User: The target is a DUF1697 domain-containing protein from Methanobacterium: MTTYISMVRGINVGSKRIKMADLRDIYTFLGFKPVKTYIQSGNVIFKSNIDDPDELGQRIAQKIFETYNYHVEIVIRTMEELKTVVQSCPFGNKEVEYLHVTFLSAIPGGDRVRSIDMENINGIKSTEEFKLLSKEIYLYLPEGYGRTKLNNNFFEKKLGLNATTRNWKTVNKLLEIAESL
The starting minibinder is: NNYAEGEEMTREQAQKVVMELGEKYEKKGVPPIYTIRMFNRLAEKGEYTMAGIMAELKKAVKEAAREAAQ

In silico complex, binder last:
Amino acid sequence: MTTYISMVRGINVGSKRIKMADLRDIYTFLGFKPVKTYIQSGNVIFKSNIDDPDELGQRIAQKIFETYNYHVEIVIRTMEELKTVVQSCPFGNKEVEYLHVTFLSAIPGGDRVRSIDMENINGIKSTEEFKLLSKEIYLYLPEGYGRTKLNNNFFEKKLGLNATTRNWKTVNKLLEIAESL
Amino acid sequence: NNYAEGEEMTREQAQKVVMELGEKYEKKGVPPIYTIRMFNRLAEKGEYTMAGIMAELKKAVKEAAREAAQ
Repeated sequence: MTTYISMVRGINVGSKRIKMADLRDIYTFLGFKPVKTYIQSGNVIFKSNIDDPDELGQRIAQKIFETYNYHVEIVIRTMEELKTVVQSCPFGNKEVEYLHVTFLSAIPGGDRVRSIDMENINGIKSTEEFKLLSKEIYLYLPEGYGRTKLNNNFFEKKLGLNATTRNWKTVNKLLEIAESL
Repeated sequence: NNYAEGEEMTREQAQKVVMELGEKYEKKGVPPIYTIRMFNRLAEKGEYTMAGIMAELKKAVKEAAREAAQ
């Protein structure tokens, strides 16, 4: 039985409202238990015997659609993948309150990665840094996430993938919940 | 449905029956979340019978009506 972290995009930040208890009930209904949520966002930690994260994401998104008529994107990691994300952070000497991680739905194509590297200077503040490693983009944003161009839409346009961002505190809390599940 | 009132079902069989009932009640204005909630209550008890399903469905319909009035 594998422990997963799913990040459901765009709930409780706009018109797509789901009570956290009802979100946990959706996962329980699908046989994904035990299950926990973290904060009012789409952070859901659960166990399943299904080893295919694409199947998991499709089942969850379909049930949310059947229940609420919401189209949602879902990014999934295993607990072991999230542990690697934390261990691989290239900004070890930076203030942790300025760190974010953008999680991608897949490994981006090499041409797209090179395009991102060529653009990292233009239109980006000189105090900001980012590093793409595998399916994650690590962000150092000393002026905050709310004022950055390095948001989900920017990376989605450049990489052709779905993207979801969490601050470093949240990433570590999700791993903590997963390890204790 | 193919089940006598006291006949035990598997979880999967009960889930299918509840989903079919849920579709009928959605057409009557019961939002699908109440079907999900009721199945999870049924599963927590572990008593997969038509009598158990109908008892939980009655609760779900009342719950939906109560919350709609708020």

Model: All structures and binding outcomes here are computed predictions, not laboratory measurements.

User: How does the binder mutant Arg11Ile + Asn40Phe fare?

Model: It ranks far worse than the start, our template, with no reliable binding pose. In the template, Arg11 hydrogen-bonds to the target's Phe29 backbone, and Asn40 to its Asp25 and Phe29. Neither hydrophobic replacement can make these side-chain bonds, which may explain the drop.

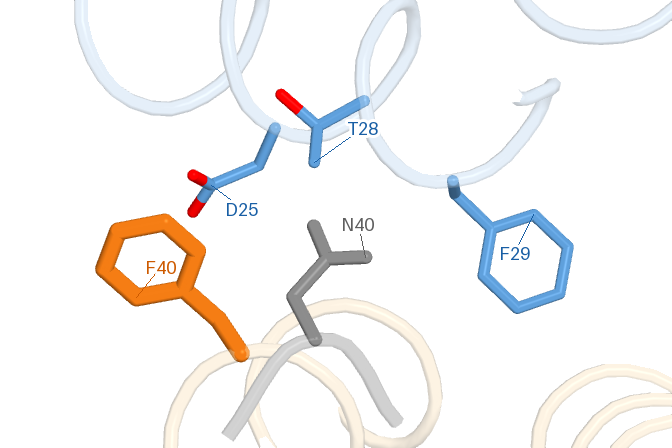
Asn40Phe near target Asp25, Thr28 and Phe29, with the old side chain gray, the new one orange and target residues blue. Throughout, dashed lines are the polar contacts of just the one model drawn; the text follows the consensus of the predictions, so the two can differ.

User: What about Ile33Gln + Asn40Tyr?

Model: This also ranks far worse, and its placement is uncertain. Ile33, on binder helix 2, rests against target Asp22 and Thr67. Glutamine makes that spot polar, while tyrosine may be too bulky for Asn40's backbone bonds. Either could be responsible.

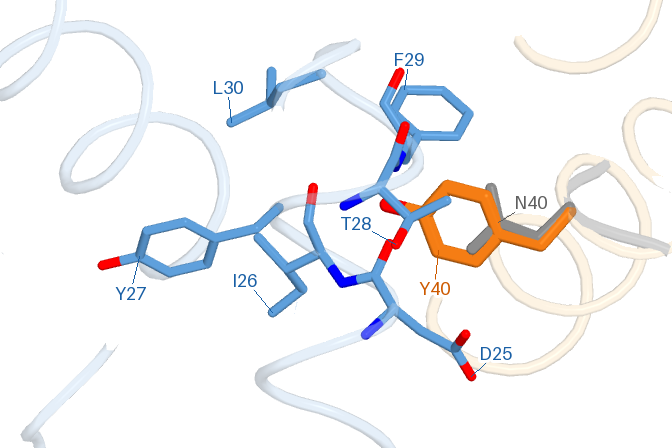
Asn40Tyr overlaid on the template's pose, near target Asp25, Thr28 and Phe29.

User: And Tyr34His + Tyr48Gln?

Model: It ranks better and becomes the template. Neither position 34, in helix 2, nor 48, in a loop, touches the target consistently before or after, so their contacts don't explain the gain.

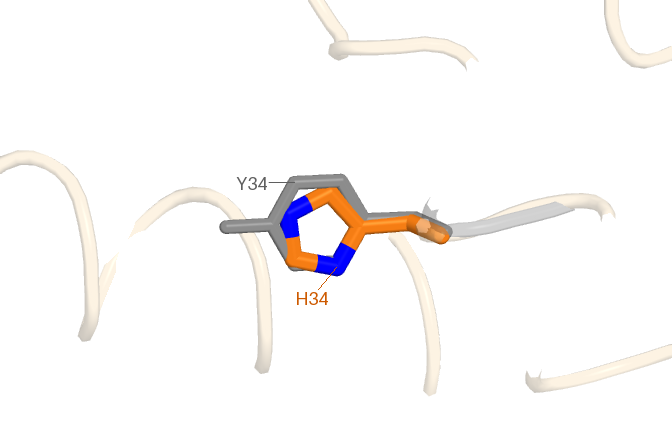
Tyr34His, with no target residue close enough to draw.

User: What does Gly46Ala + Ala55Lys do?

Model: The mutant ranks far worse. These loop and helix 3 positions stay off the interface, but binder Arg11 loses a hydrogen bond the current template makes to the target's Thr28 backbone. The effect may be indirect, since glycine permits turns that alanine strains.

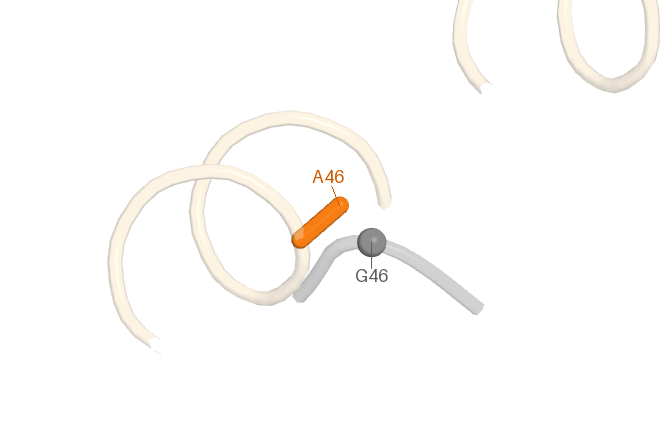
Gly46Ala, with no target residue within drawing range.

User: How about Arg11Phe + Glu67Tyr?

Model: Far worse, with no dependable docking. Arg11 reaches from helix 1 to the backbone of target Thr28 and Phe29, and phenylalanine cannot donate those hydrogen bonds. Binder Glu67 only grazes target Lys19, so losing arginine seems the likelier cause.

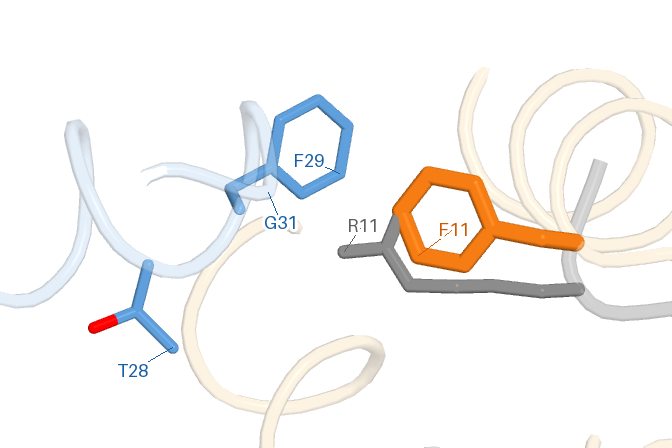
Arg11Phe beside target Thr28, Phe29 and Gly31.

User: Where does Phe39Tyr + Glu67Lys land?

Model: It ranks worse. Tyr39 leans on target Phe29 just as Phe39 does. Lys67 loses the faint contact with target Lys19, and binder Arg37 no longer sits near that lysine. The added hydroxyl or reversed charge could be unfavorable, but the contacts don't settle it.

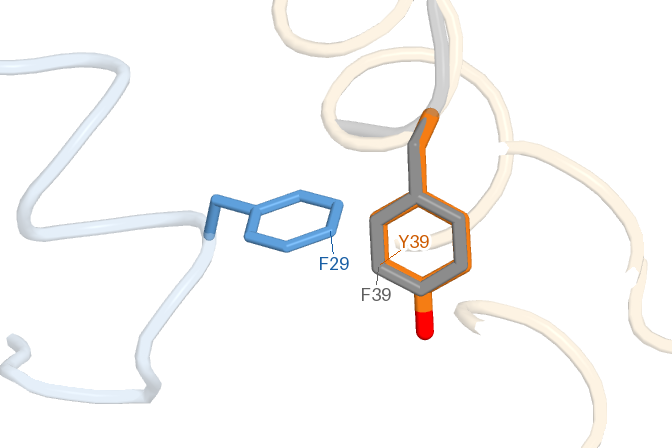
Phe39Tyr next to target Phe29.

User: And Gln15Lys + Tyr25Glu?

Model: This pair ranks far worse, leaving the pose unresolved. Gln15, on helix 1, lies against target Phe29 and hydrogen-bonds to its backbone. Binder Tyr25 has no lasting target contact, though replacing its ring with a charge might unsettle the binder's fold.

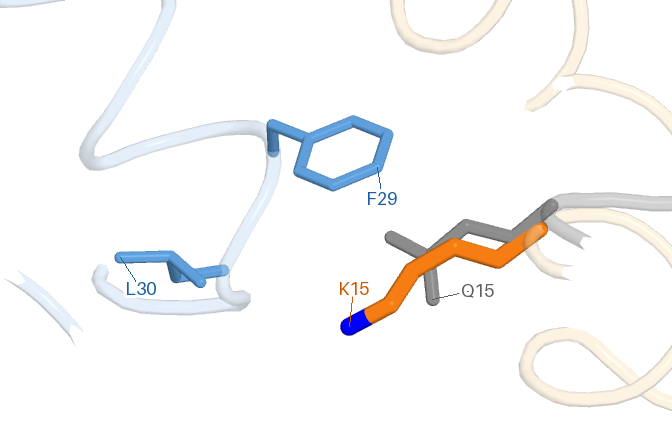
Gln15Lys near target Phe29 and Leu30.

User: What happens with Arg37Trp + Phe39Ser?

Model: It ranks far worse, and no trustworthy complex emerges. The template's Arg37 forms a salt bridge with target Asp22, despite the like-charged target Lys19 nearby. Tryptophan cannot form that bridge, and serine is probably too small to cover target Phe29.

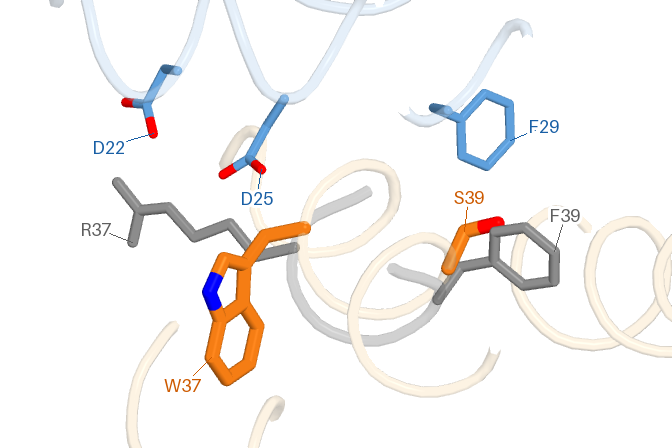
Arg37Trp + Phe39Ser overlaid on the template's pose, with target Asp22, Asp25 and Phe29.

User: How does Asn40Tyr + Glu67Trp compare?

Model: Far worse than the template, again without a credible pose. Binder Glu67 is peripheral, whereas Asn40 fits against target Thr28 and Phe29 and bonds to Asp25. Each mutant with a ring at 40 ranks far worse, suggesting a need for a compact polar group, though each carries another change.

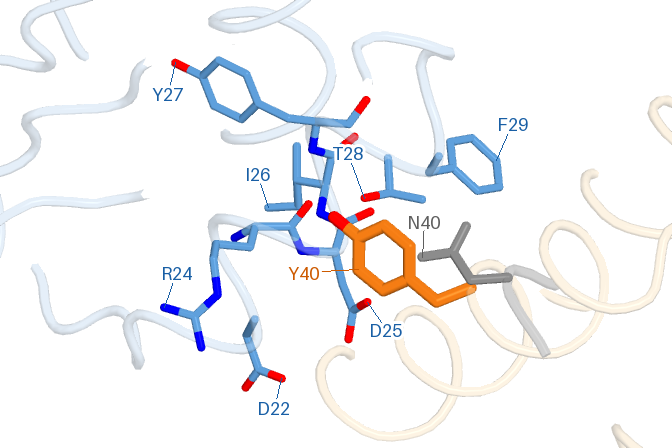
Asn40Tyr superimposed on the template's pose, near target Asp25, Thr28 and Phe29.

User: What about Ile33Val + Phe39Met?

Model: The mutant ranks far worse, and its docking is doubtful. Both changes stay hydrophobic, but valine shortens the side chain facing target Asp22 and Thr67, and methionine replaces the ring against target Phe29. Shape may matter as much as hydrophobicity.

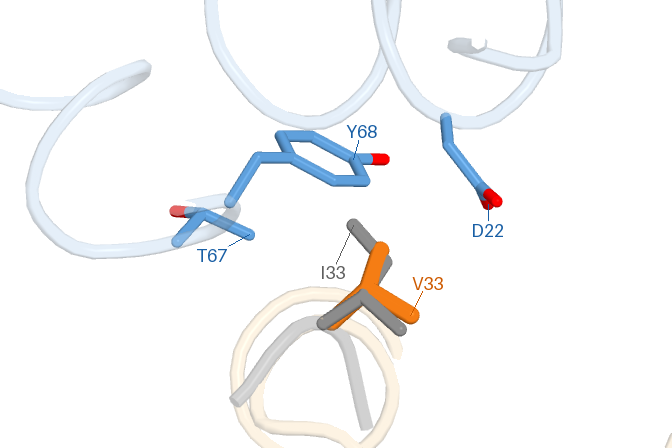
Ile33Val near target Asp22, Thr67 and Tyr68.

User: And Gln15Lys + Ile36Val?

Model: It ranks worse. Lys15 keeps glutamine's contact and backbone bond with target Phe29, so lysine can fit there. On helix 2, Ile36 touches target Asp25, Ile26, Phe29, Lys63 and Thr67, while valine reaches only Asp25 and Phe29, plausibly leaving a gap. Binder Arg11 also loses its bond to target Thr28.

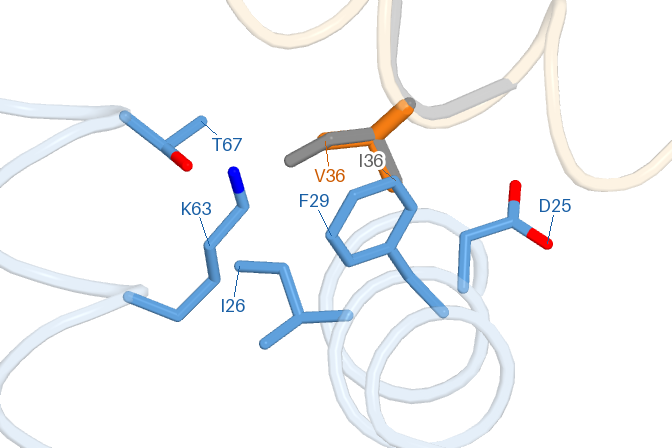
Ile36Val among target Asp25, Ile26, Phe29, Lys63 and Thr67.

User: What does Arg37Phe + Glu67Gln give?

Model: A far worse ranking and no convincing pose. Glutamine is a mild change at the interface's edge, but phenylalanine removes the salt bridge to target Asp22. As with tryptophan, that loss probably outweighs any relief from repulsion by target Lys19.

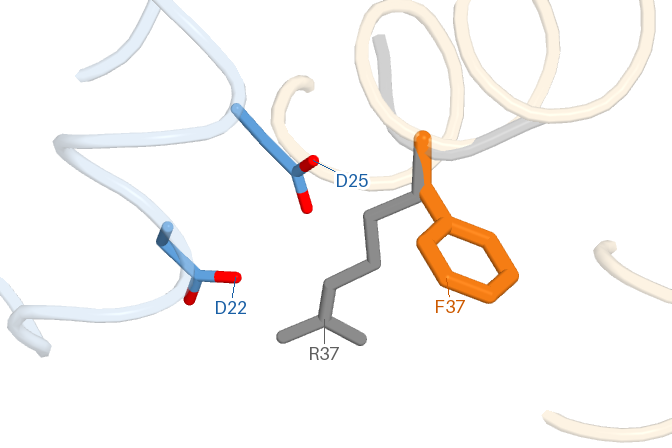
Arg37Phe overlaid on the template's pose, near target Asp22 and Asp25.

User: How about Gln15Glu + Lys58Glu?

Model: This ranks worse. Glu15 still touches target Phe29 but loses the backbone bond, as expected of a carboxylate with no hydrogen to donate. Binder Arg11's bond to target Thr28 goes too. Position 58, on helix 3, stays clear of the target.

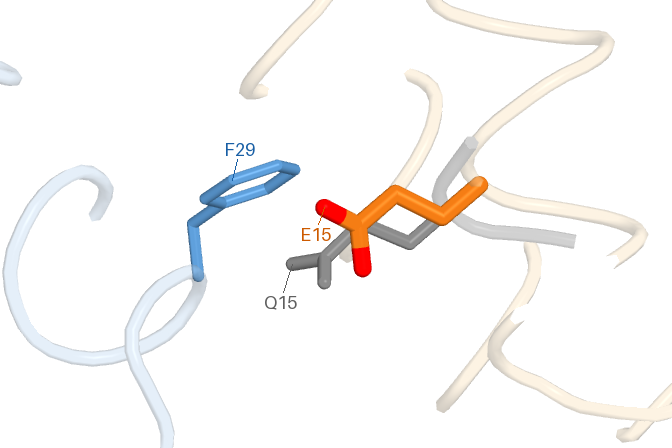
Gln15Glu beside target Phe29.

User: And Gln15Asn + Phe39Met?

Model: It also ranks worse. Met39 keeps contact with target Phe29, but the shorter Asn15 no longer reaches it consistently. Binder Arg11 loses its backbone bonds and binder Met19 leaves Phe29, suggesting that helix 1 loosens its hold.

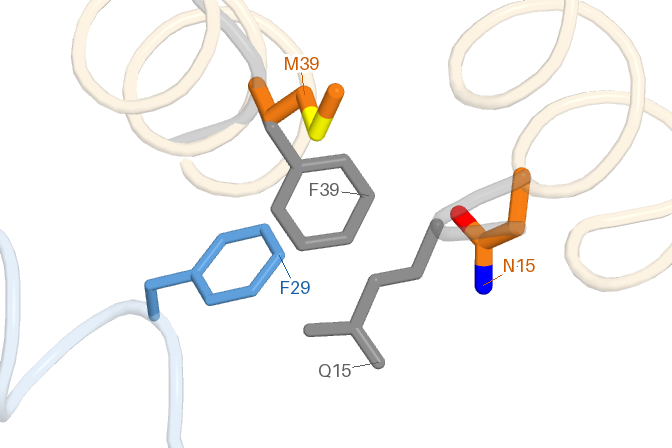
Gln15Asn + Phe39Met around target Phe29.

User: What happens with Glu5Met + Glu26Lys?

Model: The mutant ranks far better and becomes the template. Loop position 5 has no regular target contact either way. On binder helix 1, Lys26 brushes target Glu66, which Glu26 does not. Removing negative charge may suit this acidic part of the target, but so faint a contact cannot fully explain the gain.

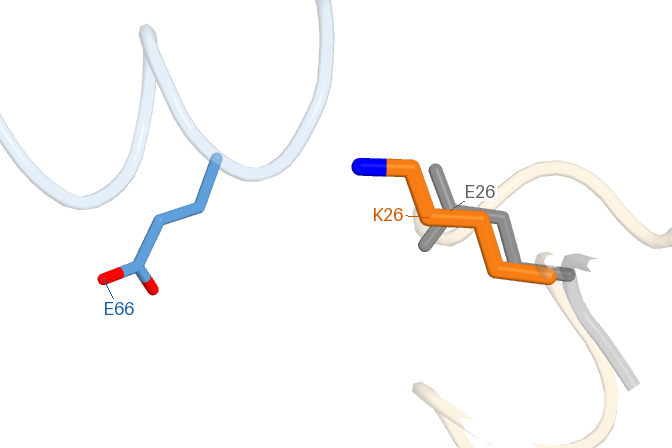
Glu26Lys near target Glu66.

User: How does Ile33Met + Met54Leu do?

Model: It ranks worse. Met33 keeps target Asp22 and Thr67 and adds Ile26 and Tyr68, while Leu54 stays off the interface. Binder Arg11 and Val18 gain contacts with target Gly31 and Phe29, and binder Glu12 pairs with target Arg59. However, binder Pro32 loses target Thr67, and Ile36 loses target Asp25 and Ile26, so the new contacts may come at the expense of helix 2's fit.

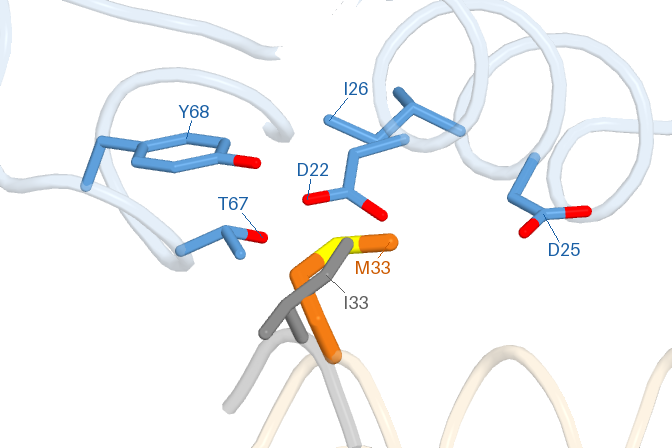
Ile33Met among target Asp22, Asp25, Ile26, Thr67 and Tyr68.

User: Which design is best overall?

Model: The template carrying Glu5Met + Glu26Lys + Tyr34His + Tyr48Gln, which ranks far better than the start and has a confidently predicted interface: NNYAMGEEMTREQAQKVVMELGEKYKKKGVPPIHTIRMFNRLAEKGEQTMAGIMAELKKAVKEAAREAAQ

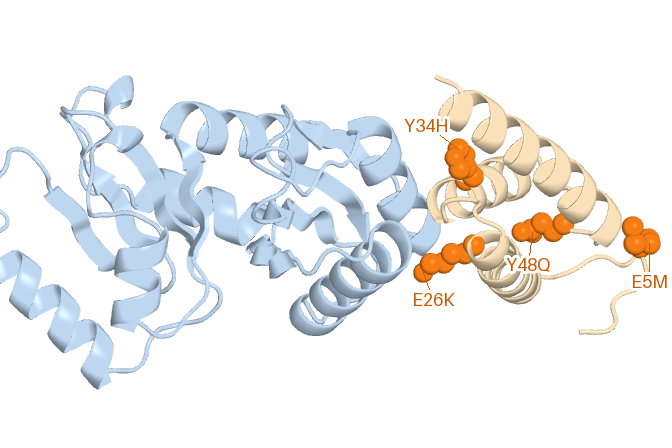
The final complex, with the target pale blue, the binder pale orange and the changed side chains as orange spheres.

User: What does this target want from a binder?

Model: The predictions favor surrounding target Phe29 with binder Gln15, Met19, Ile36 and Phe39, and hydrogen-bonding to the nearby target backbone. That calls for arginine at 11, a donor with glutamine's reach at 15, and compact, polar asparagine at 40. On helix 2, they favor Pro32 and Ile33 against target Thr67, a full-sized isoleucine at 36, phenylalanine at 39, and positively charged Arg37 facing target Asp22.

They disfavor hydrophobic or aromatic replacements at 11, 37 and 40, shorter side chains at 15, 33 and 36, and an acid at 15. The gains come from outside this core, including a mutant that puts lysine near target Glu66, though outlying changes can also hurt, as Gly46Ala + Ala55Lys shows. Because the changes come in pairs, each residue's individual role remains an inference.